Methylglyoxal synthase is a bacterial enzyme that converts dihydroxyacetone phosphate to methylglyoxal. The site addressed here by a nanobody was a mostly helical surface, with a nonpolar middle and charged edges.

Target sequence: MRAPGGIQRPRARFDSGVRTVQTRQRLAIIAHDGKKADLVAFATFNRSRLSEYELVATGATGDLLRDKVGLDVESVTPGPHGGDVQIASRVVEGEVDAVIFLVDPLDKHPHDPDIQTLLRICNVRNVPLATNIATADVLISSPLLEGLRVAS

Starting nanobody: QVQLQESGGGSVQAGGSLTLSCAASGYTEDYPVMGWFRQAPGKENEGVAAITIGSGTITYADSVKGRFTISRDNAKDTVYLRMNSLKPEDTAIYYCASLMLRGGRRDDIDYWGQGTQVTVSS

This is the structural model for those sequences.
């Protein structure tokens, strides 16, 4: 629930140093350069629904979502320095509930170990993965995503 | 420099149809987003529909899905919004917009048309 006059962020109090407060499902977002326009359009027109998630993205993708869409997004390390690897690590650790990774299949070279690694990890961990806009739209509209949240 | 000119607005009864068009001229970057936004009295500007020029991918706001159709004429740099089953809550000024992306930084420039009024009476 949003408090009057602003967005209330959870605060944790600690007996042993850490206390986890469960809030929103965690959605990771990655887009190849050739799909960043598609992502911005998608996010703009789904801003209200996306704002209900805790969002994490690769650096350039996160910048676009903040600057062009106005979403609150945590950015990980940018591409060449392993942003895709950082997202994969979070999936392995159970810190991500779903992934949108918009893949550009055209005459660019979108292949890299991080793409294949993320696909494998999402399959192993049974984490929903959308690789195109149509699937991403289904994913964020589904009541099942709300039921997939991992309680801590 | 991109110039956007809207047309097709007007008044219509609830349940009616209108088609807006947006003619674009000037500079376009690879994979720009072209779209329609609207602002109703007393409300914030909201996205209605968009099309990505390169991929042709289309996105709609939930409130217009199934009723509105965006399309593009490949030959004329013109984007259309066909609005069916219009409701009084669709009453707004509709703006054509072009979003230019350069890695999400300040050198991206958004272009907006002058707006066209759509009024839906019950």
């Amino acid at each position: 629930m949003r408090a009057p006059g602003g967005i209330q962020r959870p605060r944790a109090r600690f007996d042993s140093g850490v206390r986890t407060v469960q809030t929103r499902q965690r959605l990771a977002i990655i887009a190849h350069d050739g799909k960043k326009a598609d992502l911005v359009a998608f996010a703009t027109f789904n801003r209200s629904r996306l704002s209900e998630y805790e969002l994490v993205a690769t650096g350039a993708t996160g910048d676009l979502l903040r600057d062009k869409v106005g979403l609150d997004v945590e950015s990980v390390t940018p591409g060449p320095h392993g942003g895709d690897v950082q997202i994969a690590s979070r999936v392995v650790e159970g810190e991500v509930d779903a992934v949108i990774f918009l893949v550009d299949p055209l005459d660019k070279h979108p292949h890299d170990p991080d793409i294949q690694t993320l696909l494998r990890i999402c399959n192993v961990r049974n984490v929903p993965l959308a690789t195109n806009i149509a699937t991403a739209d289904v994913l964020i509209s589904s009541p099942l995503l709300e039921g997939l949240r991992v309680a801590s | 420099q991109v110039q956007l000119q809207e047309s097709g607005g007007g008044s219509v009864q609830a349940g009616g149809s209108l088609t807006l068009s947006c003619a674009a001229s000037g500079y376009t970057e690879d994979y720009p987003v072209m779209g329609w936004f609207r602002q109703a009295p007393g409300k914030e500007n909201e996205g209605v529909a968009a099309i990505t020029i390169g991929s042709g991918t289309i996105t709609y706001a939930d409130s217009v899905k199934g009723r509105f159709t965006i399309s593009r004429d490949n030959a004329k740099d013109t984007v259309y919004l066909r609005m069916n089953s219009l409701k009084p809550e669709d009453t707004a000024i509709y703006y054509c917009a072009s979003l230019m992306l350069r890695g999400g930084r300040r050198d991206d420039i958004d272009y907006w048309g002058q707006g066209t009024q759509v009024t839906v009476s019950s």

Numbering is sequential along each chain and follows no antibody scheme. The target's Ala37, Val40, Ala41, Phe42, Phe45 and Ile133 supplied the nonpolar surface, with Asp38 facing the binder's CDR2 loop and Lys68 facing CDR3. All structures and outcomes below were computed, and none came from an assay.

Round 1 changed proline 32 to alanine in CDR1, where the proline had no stable target contact. The mutation was predicted to be helpful, and the variant became the current lead. The alanine only grazed target Ala37, so a change in loop conformation may have mattered more than direct contact.

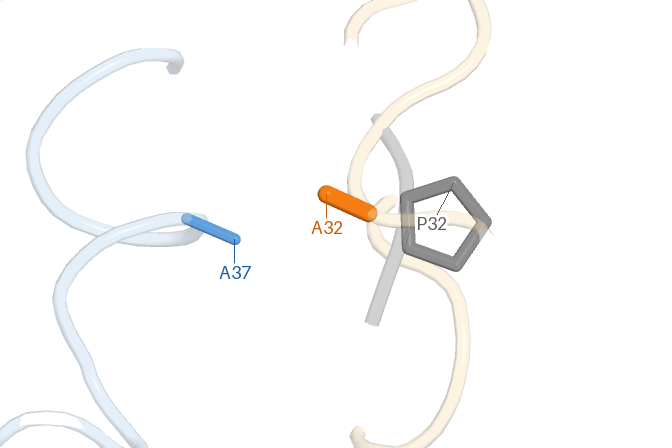
Proline 32 to alanine beside target Ala37, with the old side chain gray, the new one orange and target residues blue. The close-ups each come from a single predicted structure, whose polar contacts are dashed; the text follows the consensus of the predictions, so the two can differ.

Round 2 changed serine 55 to asparagine in CDR2, replacing a hydrogen-bond partner of target Asp38. This was predicted to be harmless but was not adopted. Asparagine kept that bond and added one to the backbone of target Gly34, perhaps gaining no more than it cost to displace water.

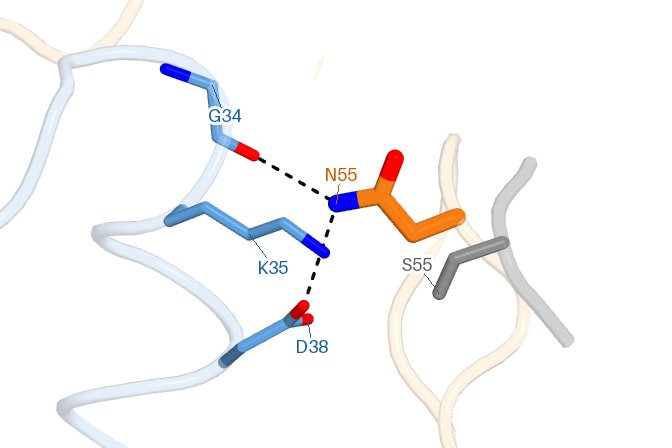
Serine 55 to asparagine, with target Gly34, Lys35 and Asp38.

Round 3 combined leucine 99 to glutamine, isoleucine 109 to glutamate and aspartate 110 to asparagine in CDR3. The leucine had rested against target Val40 and Lys68, while the isoleucine brushed that lysine and the aspartate formed a salt bridge with it. The set was predicted to weaken binding and was dropped. No reliable binding pose emerged; losing nonpolar packing and a charge pair was a plausible cause.

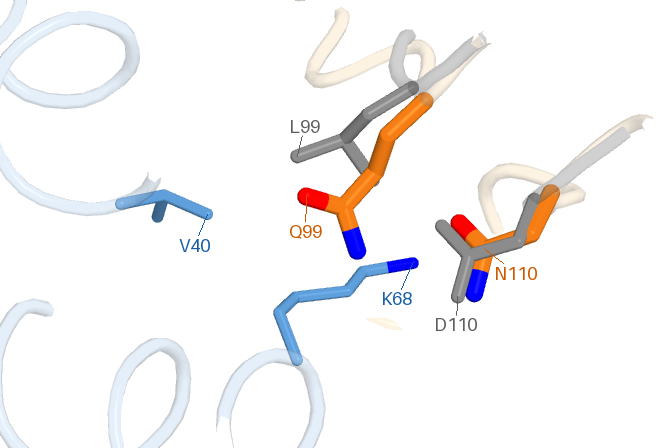
Leucine 99 to glutamine and aspartate 110 to asparagine, overlaid on the earlier pose near target Val40 and Lys68.

In round 4, alanine 50 to tryptophan altered a CDR2 residue lying against target Phe45. Predicted to be harmful, it was discarded. The binder could not be placed with confidence, possibly because the indole needed more room than was available.

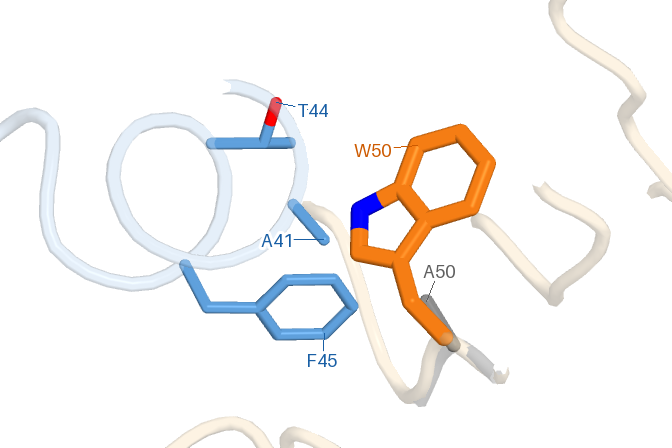
Alanine 50 to tryptophan, overlaid on the earlier pose near target Ala41, Thr44 and Phe45.

Round 5 changed threonine 52 to leucine in CDR2. The threonine had touched target Ala37 and Asp38 and hydrogen-bonded to the latter. The mutation was predicted to weaken binding greatly, so the current lead stood. The pose was uncertain, but the longer leucine may have crowded the helix as well as removing a hydroxyl.

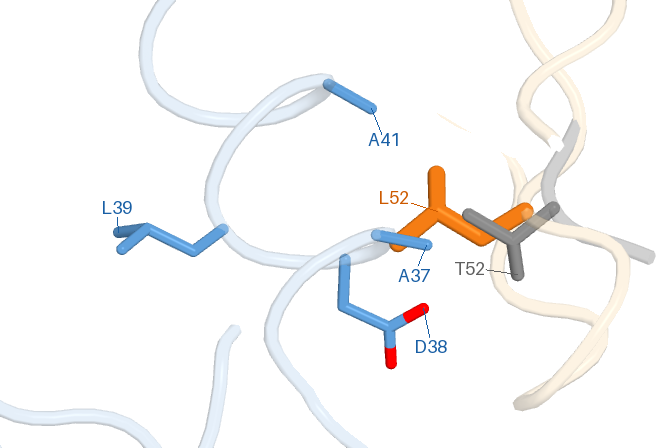
Threonine 52 to leucine, overlaid on the earlier pose near target Ala37, Asp38 and Ala41.

Round 6 changed threonine 57 to tyrosine, replacing another CDR2 hydrogen bond to target Asp38. This was predicted to strengthen binding greatly and was carried forward. The ring lay against target Asp38, Ala41, Phe42 and Ile133. The pose shifted, bringing binder Tyr31, Val33 and Thr59 against target Gly34, Val40 and Ala41, respectively. Broader packing apparently outweighed the loss of both the hydrogen bond and a salt bridge from binder Lys65 to target Asp137.

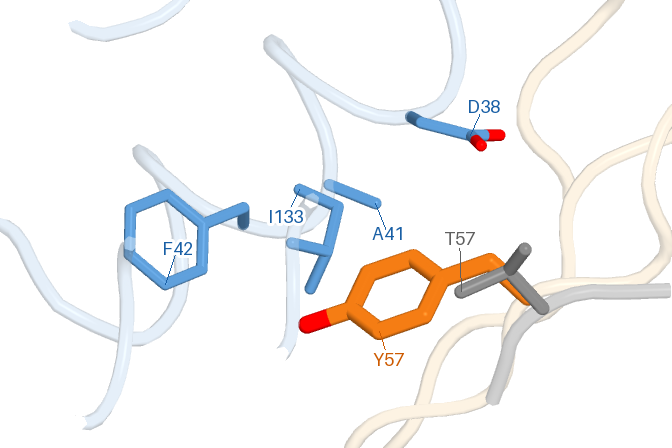
Threonine 57 to tyrosine among target Asp38, Ala41, Phe42 and Ile133.

Round 7 tested isoleucine 109 to lysine, at a CDR3 position just reaching target Lys68. It was predicted to be harmless, and the current lead stayed. The new lysine made equally faint contact, which probably explained why a like charge was tolerated.

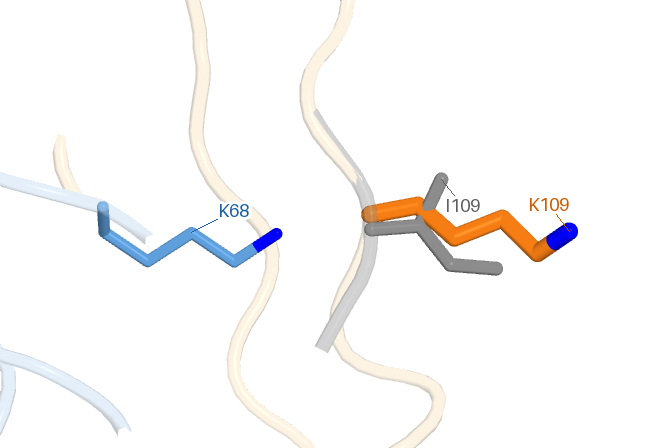
Isoleucine 109 to lysine near target Lys68.

Round 8 combined arginine 105 to glycine, aspartate 108 to serine and isoleucine 109 to lysine. The arginine had no lasting contact, the aspartate had a backbone hydrogen bond to target Lys68, and the isoleucine grazed that residue. Together the mutations were predicted to be helpful, and all entered the current lead. Gly105 and Ser108 skimmed target Leu64, Ser108 also brushed Lys68, and Lys109 had no steady partner. These sparse contacts did not explain the gain.

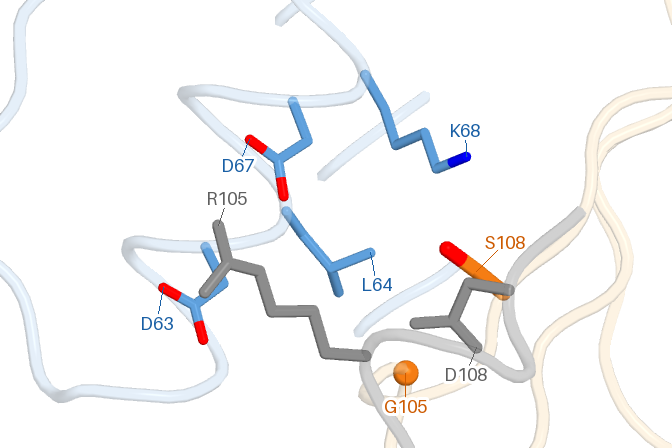
Aspartate 108 to serine and arginine 105 to glycine, near target Leu64 and Lys68.

Round 9 changed tyrosine 57 to threonine, glycine 105 to arginine and serine 108 to threonine. The tyrosine had covered the patch around target Phe42, while the others lightly touched target Leu64. The combination was predicted to be very harmful and was rejected. Thr57 bonded to target Asp38 and touched Ile133 but left Ala41 and Phe42. Losing the ring was a likely contributor, and new polar links, from binder Thr108 to target Lys68 and binder Arg106 to target Asp63, did not compensate.

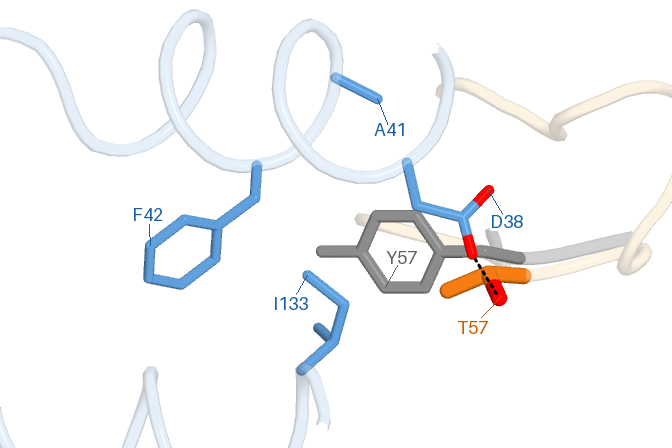
Tyrosine 57 to threonine, with target Asp38, Ala41, Phe42 and Ile133.

In round 10, threonine 59 to tryptophan enlarged a CDR2 residue resting on target Ala41 and Phe45. It was predicted to weaken binding and was not kept. Tryptophan additionally reached target Asp38, Phe42 and Ile133, but binder Val33, Thr52 and Tyr57 lost their packing against target Val40, Ala37 and Ala41, respectively. The large ring seemed to compete with its neighbors.

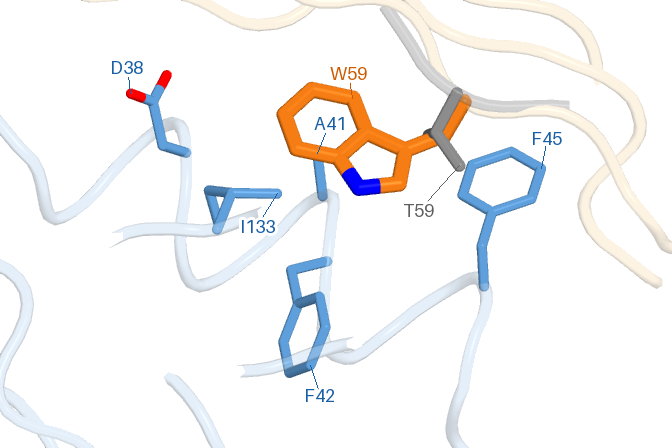
Threonine 59 to tryptophan near target Ala41, Phe42, Phe45 and Ile133.

Round 11 changed tyrosine 31 to methionine, tyrosine 57 to glycine and leucine 99 to glycine. On the target, these had contacted Gly34, the Phe42 patch, and Val40 with Lys68, respectively. Binding was predicted to weaken sharply, and the set was dropped. There was no dependable pose, plausibly because the glycines stripped packing from two loops at once.

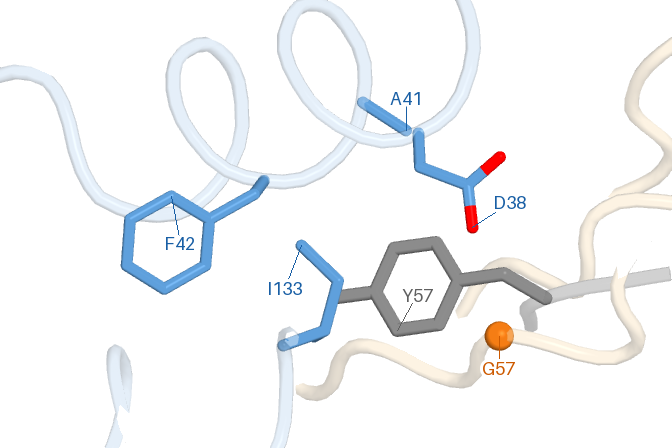
Tyrosine 57 to glycine, with target Asp38, Ala41, Phe42 and Ile133.

Round 12 combined tyrosine 31 to isoleucine, threonine 52 to valine and methionine 100 to valine. The tyrosine had touched target Gly34, the threonine target Ala37 and Asp38, and the methionine nothing consistently. The set was predicted to be harmless but was not retained. Ile31 and Val100 made no stable contact, while Val52 kept its packing without the hydrogen bond. Threonine's shape may therefore have mattered more than its hydroxyl, although a salt bridge gained between binder Asp62 and target Arg49 could have masked a cost.

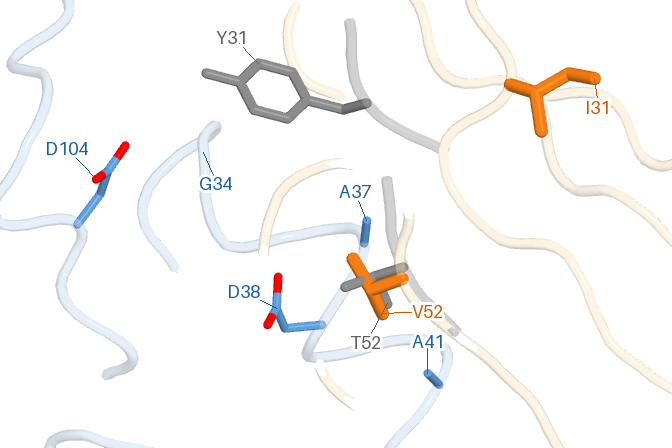
Threonine 52 to valine and tyrosine 31 to isoleucine, near target Gly34, Ala37 and Asp38.

Round 13 changed leucine 101 to aspartate, glycine 105 to arginine and aspartate 110 to proline. On the target, the leucine had lain against Lys36 and Ala37, the glycine had grazed Leu64, and the aspartate had paired with Lys68. Predicted to be harmful, the set was discarded. Positions 101 and 110 disengaged and the pose shifted. Those losses probably outweighed new packing by binder Met100 and a backbone hydrogen bond from Arg105 to target Lys68.

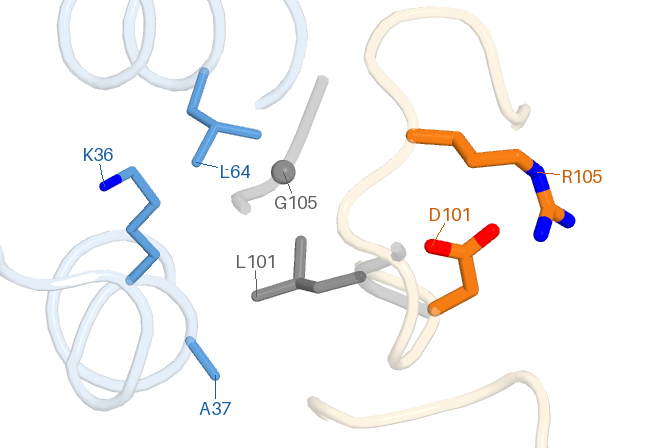
Leucine 101 to aspartate and glycine 105 to arginine, with target Lys36, Ala37 and Leu64.

In round 14, tyrosine 57 to phenylalanine removed the hydroxyl from the ring covering target Asp38, Ala41, Phe42 and Ile133. This was predicted to leave binding about the same, and tyrosine stayed. Phenylalanine made the same contacts, suggesting that the ring did the work.

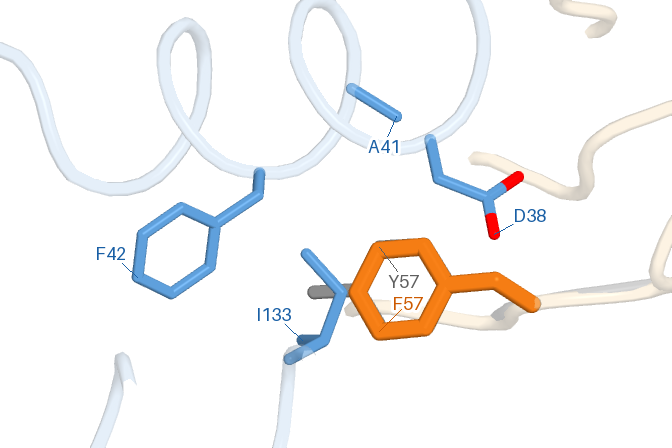
Tyrosine 57 to phenylalanine among target Asp38, Ala41, Phe42 and Ile133.

Round 15 changed serine 108 to arginine, where the serine had skimmed target Leu64 and Lys68. The mutation was predicted to be harmful and was set aside. Arginine packed against Leu64 and made a backbone hydrogen bond to Lys68, so the contacts did not account for the decline.

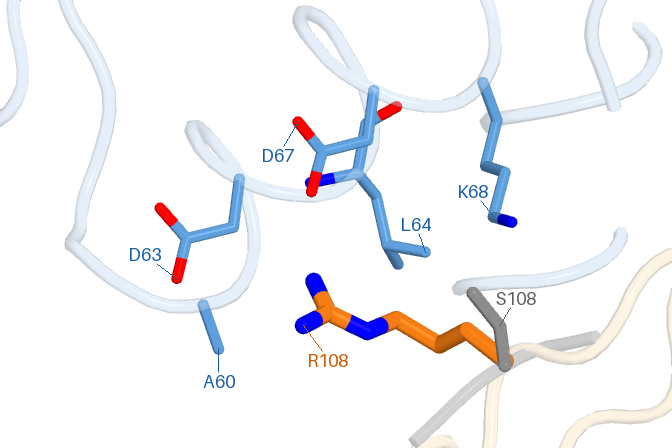
Serine 108 to arginine near target Asp63, Leu64, Asp67 and Lys68.

Round 16 combined threonine 52 to serine, glycine 104 to isoleucine and glycine 105 to alanine. The threonine had engaged target Ala37 and Asp38, while the glycines faintly touched target Asp33, Lys36, Ala60 and Leu64. The set was predicted to weaken binding greatly and was rejected. Ser52 kept its bond to Asp38 but lost Ala37, Ile104 found no steady partner, and Ala105 only brushed Lys36 and Leu64. Either the missing methyl group or a less flexible CDR3 could have been responsible.

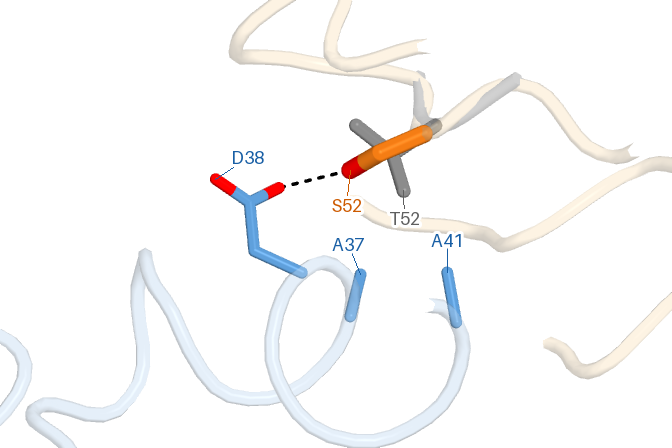
Threonine 52 to serine beside target Ala37, Asp38 and Ala41.

The best design overall came from round 8 and was predicted to bind far better than the start. It carried proline 32 to alanine, threonine 57 to tyrosine, arginine 105 to glycine, aspartate 108 to serine and isoleucine 109 to lysine, and its interface was modelled with confidence.

Final sequence: QVQLQESGGGSVQAGGSLTLSCAASGYTEDYAVMGWFRQAPGKENEGVAAITIGSGYITYADSVKGRFTISRDNAKDTVYLRMNSLKPEDTAIYYCASLMLRGGGRDSKDYWGQGTQVTVSS

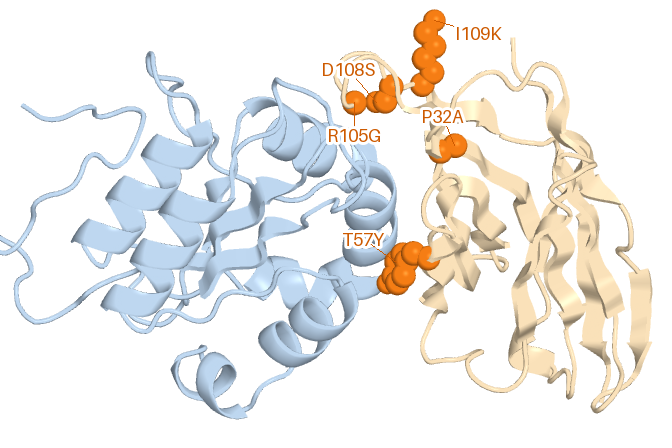
The final complex, with the target pale blue, the binder pale orange and side chains that differ from the start as orange spheres.

Above all, the predictions favored an aromatic ring, tyrosine or phenylalanine, at binder position 57 to cover target Asp38, Ala41, Phe42 and Ile133. Around it they favored a compact, beta-branched residue at 52, small residues at 50 and 59 against target Phe45, and alanine over proline at 32. In CDR3, on evidence from combined mutations, they favored leucines at 99 and 101 against target Val40 and Ala37, aspartate at 110 opposite target Lys68, and glycines at 104 and 105. They disfavored tryptophan at 50 or 59, leucine at 52 and arginine at 108, and extra contacts alone did not ensure stronger predicted binding.